Researcher: The target is the bacterial ribosome hibernation promoting factor.

Target sequence: MNIAITFRQMDATEAVKGYATDKITKLQKFLRQPMQTQVTVSCQNREHTVEVDLHSGTQRFHAHEASDDMYASIDKVVDKLERQIRAHKDNKKGAERASERLLTPTEDD

Starting nanobody, numbered sequentially along its chain: QVQLQESGGGLVQAGGSLRLSCAASGSISRPNAMGWYRQAPGKQREFVAISPSTGATYAGSVKGRFTISRDNAKNTVYLQMNSLEPEDTAVYYCNVDWRFSDYWGQGTQVTVSA

This is the structural model for those sequences.
Amino acid sequence: MNIAITFRQMDATEAVKGYATDKITKLQKFLRQPMQTQVTVSCQNREHTVEVDLHSGTQRFHAHEASDDMYASIDKVVDKLERQIRAHKDNKKGAERASERLLTPTEDD
Amino acid sequence: QVQLQESGGGLVQAGGSLRLSCAASGSISRPNAMGWYRQAPGKQREFVAISPSTGATYAGSVKGRFTISRDNAKNTVYLQMNSLEPEDTAVYYCNVDWRFSDYWGQGTQVTVSA
Repeated sequence: MNIAITFRQMDATEAVKGYATDKITKLQKFLRQPMQTQVTVSCQNREHTVEVDLHSGTQRFHAHEASDDMYASIDKVVDKLERQIRAHKDNKKGAERASERLLTPTEDD
Repeated sequence: QVQLQESGGGLVQAGGSLRLSCAASGSISRPNAMGWYRQAPGKQREFVAISPSTGATYAGSVKGRFTISRDNAKNTVYLQMNSLEPEDTAVYYCNVDWRFSDYWGQGTQVTVSA
């Protein structure tokens, strides 16, 4: 599992890093393969934005959220990703039988 | 400027409890988050718990044993540490996010003897 956090238009803080890392790390329990995650955190005009690109095996998820509270934005983006992961899991069982193998790369680990 | 006053560390036997506190003083009003990190000798500093204005999150190793709380009127954060284990031995640092800048306490030693 790997989580990289980039701060744009704001200073990095250990508080935001710790909160985001811990919340995102908990998504791993819904994923079969180790996740690799790129997080971008920014603040402009009191709008706190979090964008996440998450990879697990051949699966890719991304989401963004913004609000006037960075920690609330992190909570919302994590909830959004969890919903995507859970929905993809259900849909993949049904849809993968039809055609998904053309989009699935060979993965040795 | 910004001052953090930590207290509550000490020596305790395994299975015991300690309560850490950290008061933010100076010009701080409404910190974005308050929390705790710890560092054992020869190890990297690790996340313990953090509380934004509402809610909290905990490192897996302390979940169920430690509780973070805040008194917003006093700009004070607490860490109730129960069922302490020798591996909890570390210097505990208060961390405050105010205006998206990190502020750190001087650290308080927690030692858990077997």

Modeller: All structures and binding effects here are computed estimates, untested by experiment.

Researcher: Is N32F+Y58R likely to make the binder stickier?

Modeller: No, likely far less sticky. The binder's Asn32 in CDR1 only grazes target Tyr71, and its Tyr58 in CDR2 grazes target Asp22 and Lys26. The mutant has no reliable pose. Arginine might repel Lys26, but such faint contacts explain little. The starting design remains the current lead.

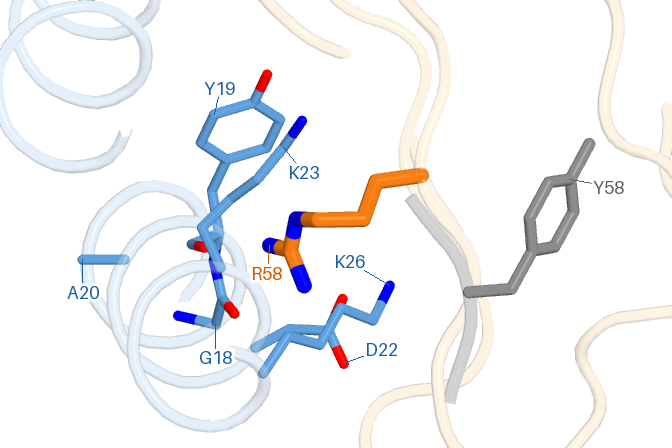
Y58R overlaid on the earlier pose near target Asp22 and Lys26, with the old side chain gray, the new one orange and target residues blue. Dashes in these pictures mark polar contacts in a single prediction; the text counts only contacts that most of the models share.

Researcher: Is P52Q+T57Y predicted to be a stronger binder, a weaker one, or no different?

Modeller: Much weaker, with no dependable pose. In the current lead's CDR2, Pro52 rests against target Tyr19 and Tyr71, while Thr57 touches Tyr19 and hydrogen bonds to target Asp22 and Lys26. Either losing proline's compact ring or replacing a short hydroxyl side chain with a bulky one could be responsible.

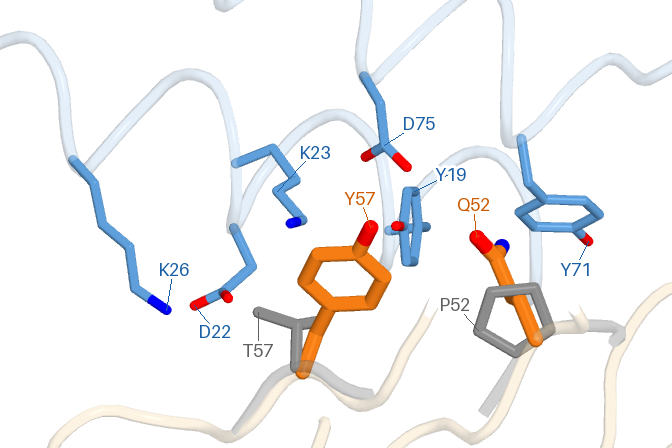
P52Q+T57Y overlaid on the earlier pose, with target Tyr19, Asp22, Lys26 and Tyr71.

Researcher: Should I50L+F100Q retain, exceed or fall short of the current lead's predicted binding?

Modeller: It exceeds it by a wide margin and becomes the current lead. In CDR2, Leu50 keeps isoleucine's contacts with target Ala15 and Tyr19 and also reaches Tyr71. In CDR3, Phe100 lies against target Met10, Val16, His48 and Met70, whereas Gln100 concentrates on His48, adding a hydrogen bond. The binder's Asp97 also gains packing against Tyr71. Better seating around that tyrosine may help, but neither mutation can be credited alone.

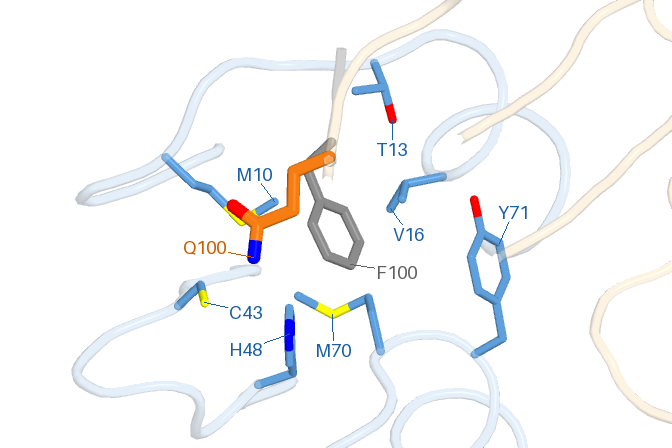
F100Q with target Met10, Val16, His48 and Met70.

Researcher: Does P52G+D102S make the modelled binder stickier?

Modeller: No, much less sticky, and it finds no convincing pose. Glycine removes the binder's proline ring from target Tyr19 and Tyr71. Asp102, in CDR3, lies against target Thr13 and Glu14 and hydrogen bonds to the backbone of Glu14 and Ala15. Backbone NH groups at the start of a helix suit a carboxylate, so neutral serine may be a poor substitute.

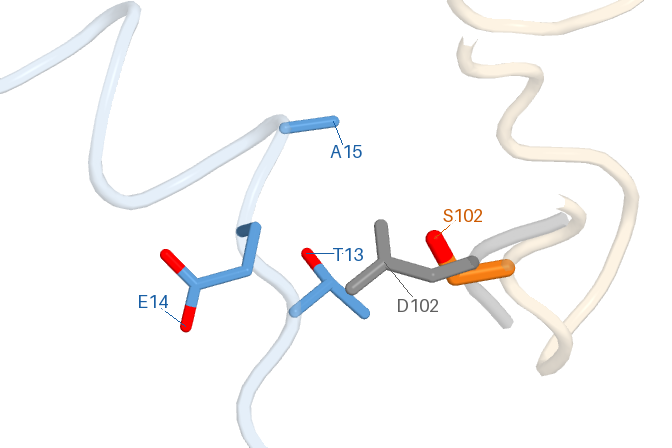
D102S overlaid on the earlier pose, with target Thr13, Glu14 and Ala15.

Researcher: Is predicted binding diminished with L50A+D102N?

Modeller: Yes, greatly, and the placement becomes uncertain. Alanine at binder position 50 is probably too short to cover target Ala15, Tyr19 and Tyr71 as leucine does. Asn102 keeps aspartate's shape but lacks the charge facing the target's backbone. Either loss could matter.

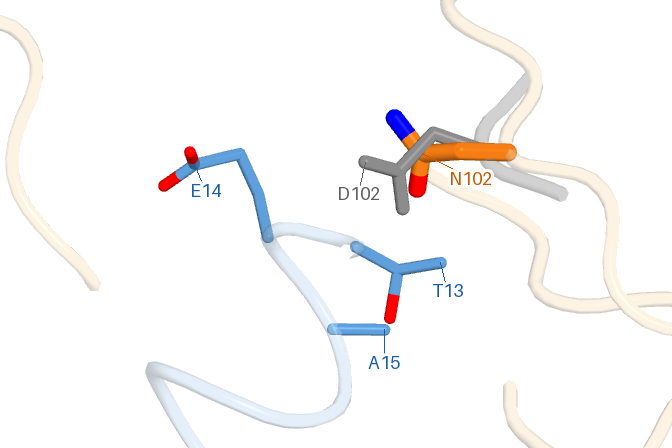
D102N overlaid on the earlier pose, with target Thr13, Glu14 and Ala15.

Researcher: Compared with the current lead, does T57Y+Q100W+S101N improve predicted binding?

Modeller: No, it declines sharply, with no trustworthy pose. Tyrosine again replaces the binder threonine that bonds to target Asp22 and Lys26. Tryptophan puts a large ring where Gln100 bonds to target His48. Ser101 in CDR3 only brushes target Thr13, so there is less to lose there, though the effects cannot be separated.

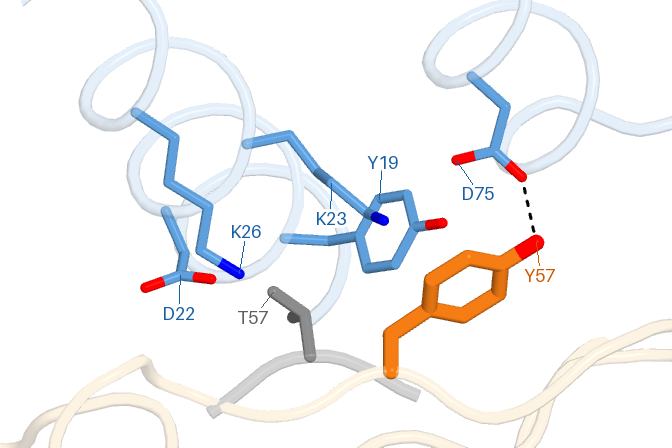
T57Y with target Tyr19, Asp22, Lys23 and Lys26.

Researcher: Is T57S+D102N likely to be stickier?

Modeller: No, likely far less sticky, although both mutations are conservative. Ser57 keeps the binder's hydroxyl but loses a methyl group that may help it sit against target Tyr19. Asn102 again removes the charge beside the target's helix start. No reliable pose emerges, and since D102N also appears in an earlier large drop, serine's own effect is unclear.

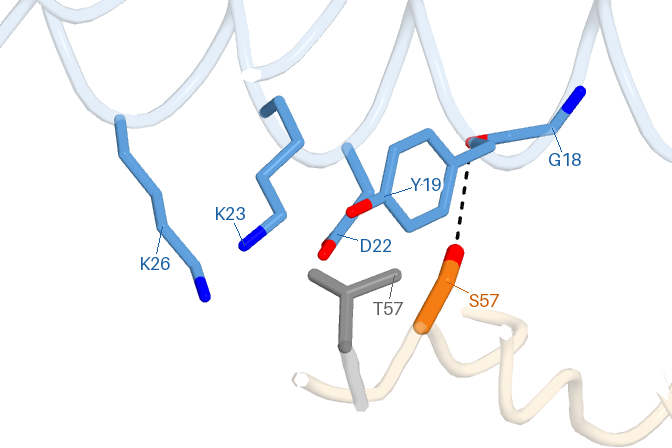
T57S with target Tyr19, Asp22 and Lys26.

Researcher: Where do the predictions put L50Q+Y58F+D97S: stronger, weaker or unchanged?

Modeller: Much weaker, without a settled pose. Gln50 brings a polar amide to the largely nonpolar patch of target Ala15, Tyr19 and Tyr71. Ser97 shortens and neutralizes the binder aspartate that touches Ala15 and hydrogen bonds to Tyr71. In the current lead, Tyr58 bonds to target Lys26 through its backbone, which phenylalanine could also do, so the other mutations are likelier causes.

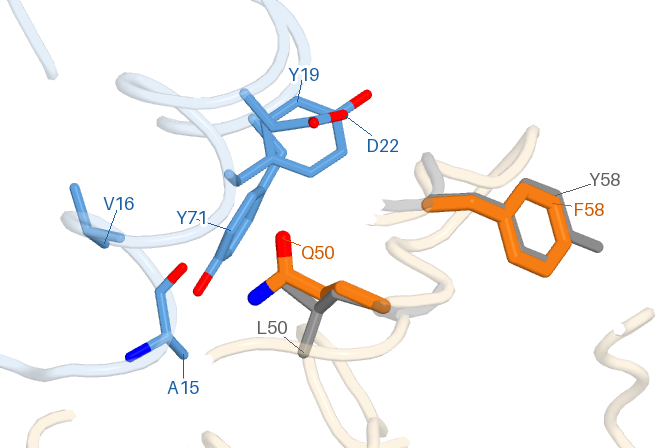
L50Q+Y58F overlaid on the earlier pose, with target Ala15, Tyr19, Asp22 and Tyr71.

Researcher: Is N32P+D102E expected to retain, exceed or fall short of the current lead's binding?

Modeller: It falls far short, and its pose is unresolved. Glu102 preserves the binder's charge, but its extra carbon may carry the carboxylate past the backbone of target Glu14 and Ala15. Asn32 hardly touches target Tyr71, yet proline there could distort CDR1, so length at 102 is only one possible explanation.

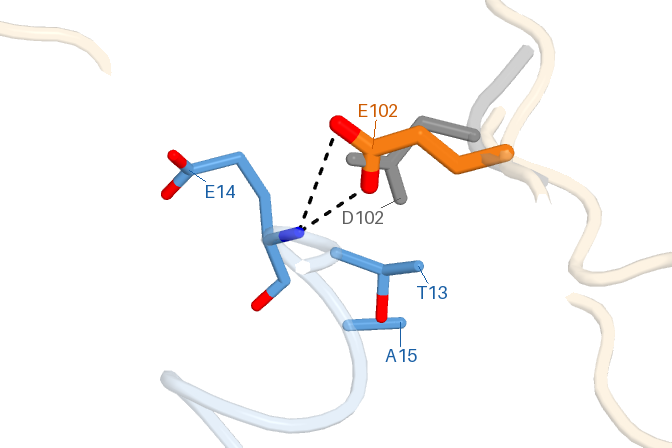
D102E with target Thr13, Glu14 and Ala15.

Researcher: Does T57I+D97N make the binder stickier in the model?

Modeller: No, far less sticky, with no credible placement. Isoleucine keeps the branching of the binder's Thr57 but has no hydroxyl for target Asp22 and Lys26. Asn97 could still hydrogen bond to target Tyr71, though a neutral amide is generally a poorer acceptor than a carboxylate.

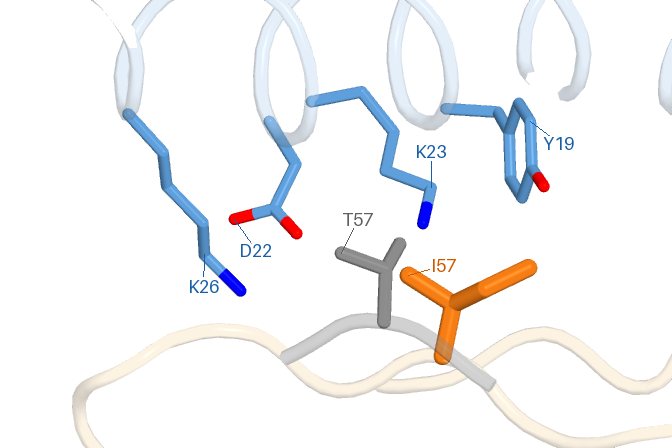
T57I with target Tyr19, Asp22, Lys23 and Lys26.

Researcher: Does S53R+Q100L diminish predicted binding?

Modeller: No, it is enhanced, and this candidate becomes the current lead. The binder's Leu100 gives up glutamine's hydrogen bond to target His48 but packs against both His48 and Cys43, on the target's strands. That suggests nonpolar contact can stand in for the bond. In CDR2, Arg53 only skims target Asp69, as serine does. Their opposite charges might help, so leucine cannot take sole credit.

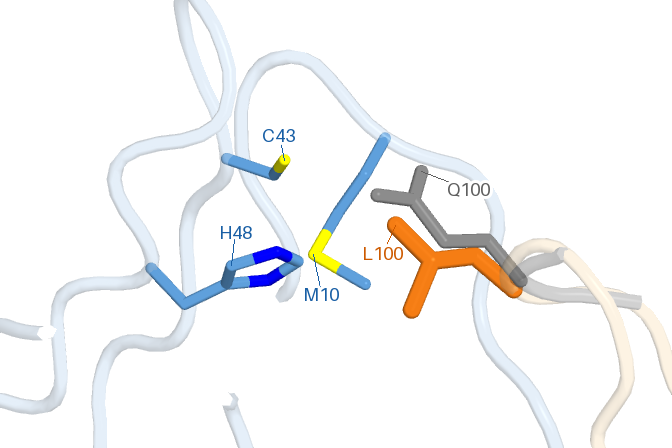
Q100L with target Met10, Cys43 and His48.

Researcher: Is predicted binding better with A33S+T57I than in the current lead?

Modeller: No, it declines steeply. In CDR1, Ser33 keeps alanine's contact with target Tyr71 and adds a hydrogen bond. Ile57 still touches target Tyr19 and Asp22, but loses threonine's bonds to Asp22 and Lys26 and its contact with Lys23. The binder's framework Phe47 also leaves target Gly18 and Asp22, and its Leu50 leaves Tyr71. The missing hydroxyl at 57 plausibly loosens the fit along this helix.

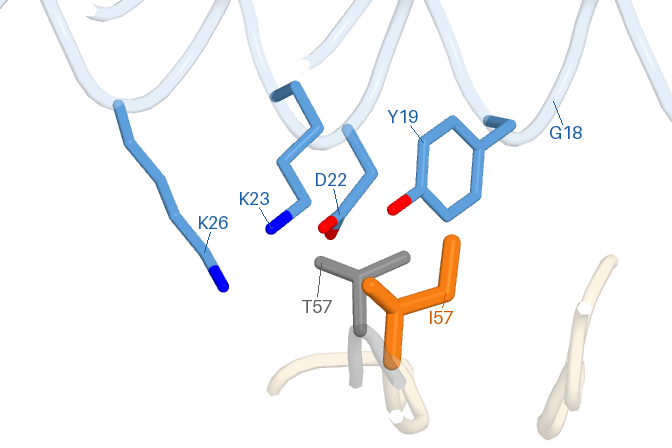
T57I with target Gly18, Tyr19, Asp22, Lys23 and Lys26.

Researcher: Is L50M+T54R+Y58Q likely to make the binder stickier?

Modeller: Yes, likely stickier, and it becomes the current lead. In CDR2, Met50 keeps contact with target Ala15 and Tyr19 but not Tyr71. Arg54 grazes target Asp75, where threonine has no steady partner, and Gln58 preserves the backbone bond to target Lys26. Elsewhere, the binder's Tyr37 and Asn95 gain hydrogen bonds to the backbone of target Gly18 and Ala15 respectively, and its Phe47 gains contact with Tyr19. The mutations together may seat the nanobody more closely on the helix.

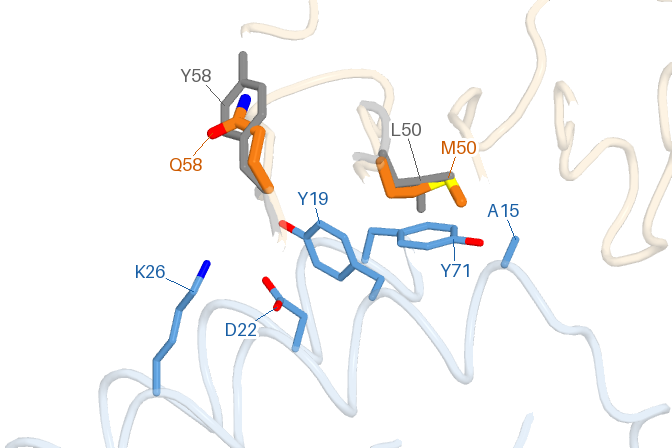
L50M+Y58Q with target Ala15, Tyr19, Asp22, Lys26 and Tyr71.

Researcher: Is R54H+L100N predicted to bind more strongly, more weakly or about the same?

Modeller: About the same, so the current lead stays. The binder's His54 only brushes target Asp69 and Asp75, a contact as marginal as arginine's. Leu100 in the current lead packs against target Met10, Cys43 and His48, while Asn100 merely skims Thr13, Cys43 and His48. That loss has no evident cost, which suggests close packing here is optional.

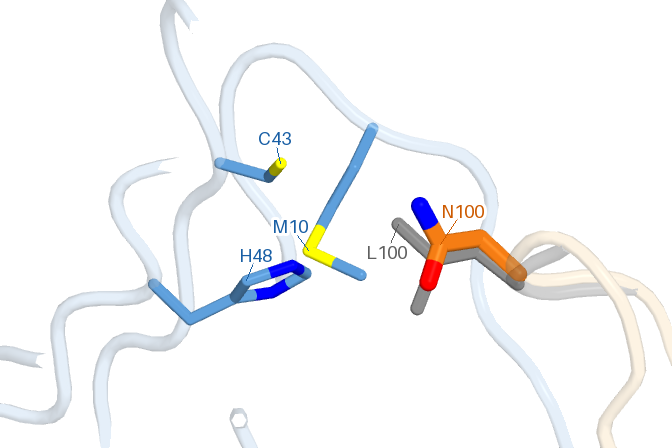
L100N with target Met10, Cys43 and His48.

Researcher: Does T57M+D102N retain, exceed or fall short of the current lead's modelled binding?

Modeller: It falls far short, with no reliable pose. Methionine at binder position 57 cannot replace threonine's hydroxyl bonds to target Asp22 and Lys26, and Asn102 gives up the charge facing the backbone of target Glu14 and Ala15. Weakening both ends of the contact along this helix may be the reason.

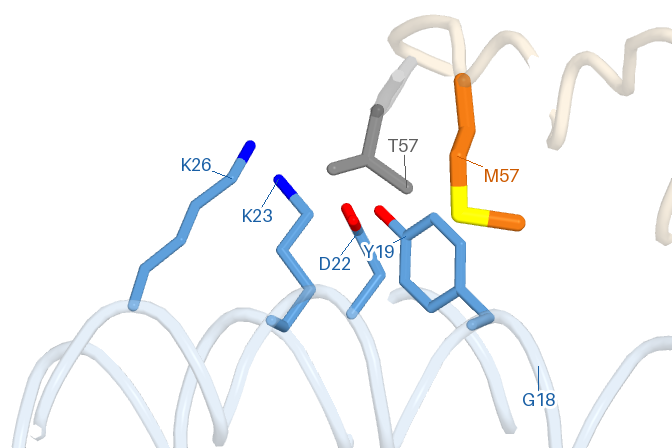
T57M with target Tyr19, Asp22, Lys23 and Lys26.

Researcher: Does A33W+D102Q make the binder stickier in the predictions?

Modeller: No, much less sticky, and no dependable pose is found. The binder's small Ala33 already sits against target Tyr71, so tryptophan may not fit. Gln102 is both longer than aspartate and uncharged, probably a poor match for the backbone of target Glu14 and Ala15.

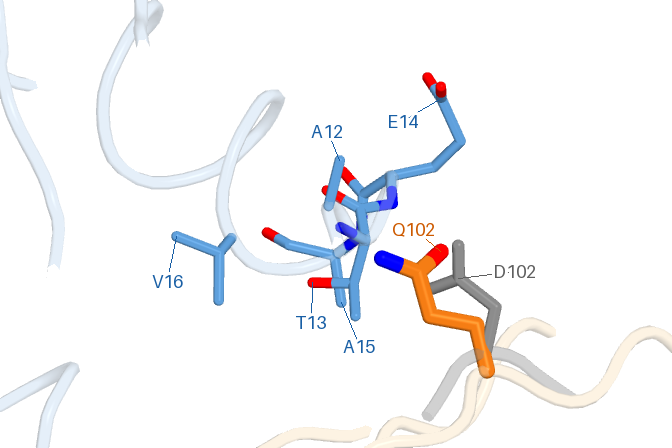
D102Q overlaid on the earlier pose, with target Thr13, Glu14 and Ala15.

Researcher: Which design comes out best overall?

Modeller: The L50M+T54R+Y58Q candidate, which differs from the start by I50M+S53R+T54R+Y58Q+F100L. It is predicted to bind far better than the start, with a confidently modelled interface.

Its sequence is: QVQLQESGGGLVQAGGSLRLSCAASGSISRPNAMGWYRQAPGKQREFVAMSPRRGATQAGSVKGRFTISRDNAKNTVYLQMNSLEPEDTAVYYCNVDWRLSDYWGQGTQVTVSA

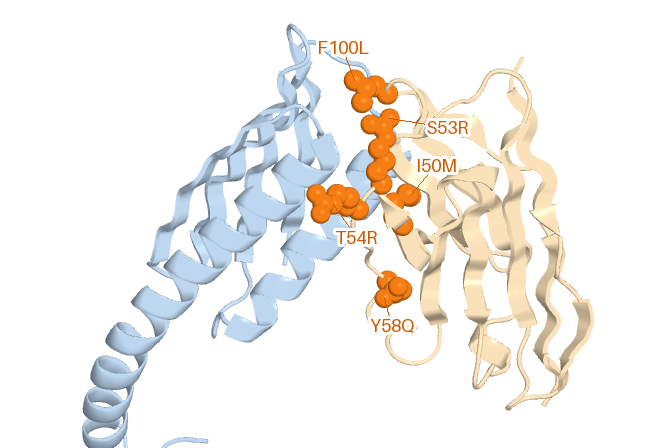
The whole final complex, with the target pale blue, the binder pale orange and side chains that differ from the start as orange spheres.

Researcher: What does this target want from a binder?

Modeller: The predictions favor a close fit along the target helix from Glu14 to Lys26, and against its Tyr71. On the binder, that means a short carboxylate, Asp102, at the helix start, a small branched hydroxyl side chain, Thr57, at target Asp22 and Lys26, and Asp97 bonding to target Tyr71. Every candidate altering one of these fares far worse, though always alongside other mutations.

They also favor leucine or methionine at binder position 50 over target Ala15 and Tyr19, with compact Pro52 and Ala33 against Tyr71. The binder's Tyr37, Phe47, Asn95 and Trp104 complete the contact with the helix. There is more freedom at binder position 100, where leucine, glutamine and asparagine all appear in well-performing candidates, and at peripheral 53 and 54. Position 58 bonds through its backbone and accepts tyrosine or glutamine.

The predictions argue against resizing or neutralizing the binder's Asp97 and Asp102, replacing Thr57 or Pro52, putting a tiny or polar side chain at 50, or crowding target Tyr71 with a bulky ring.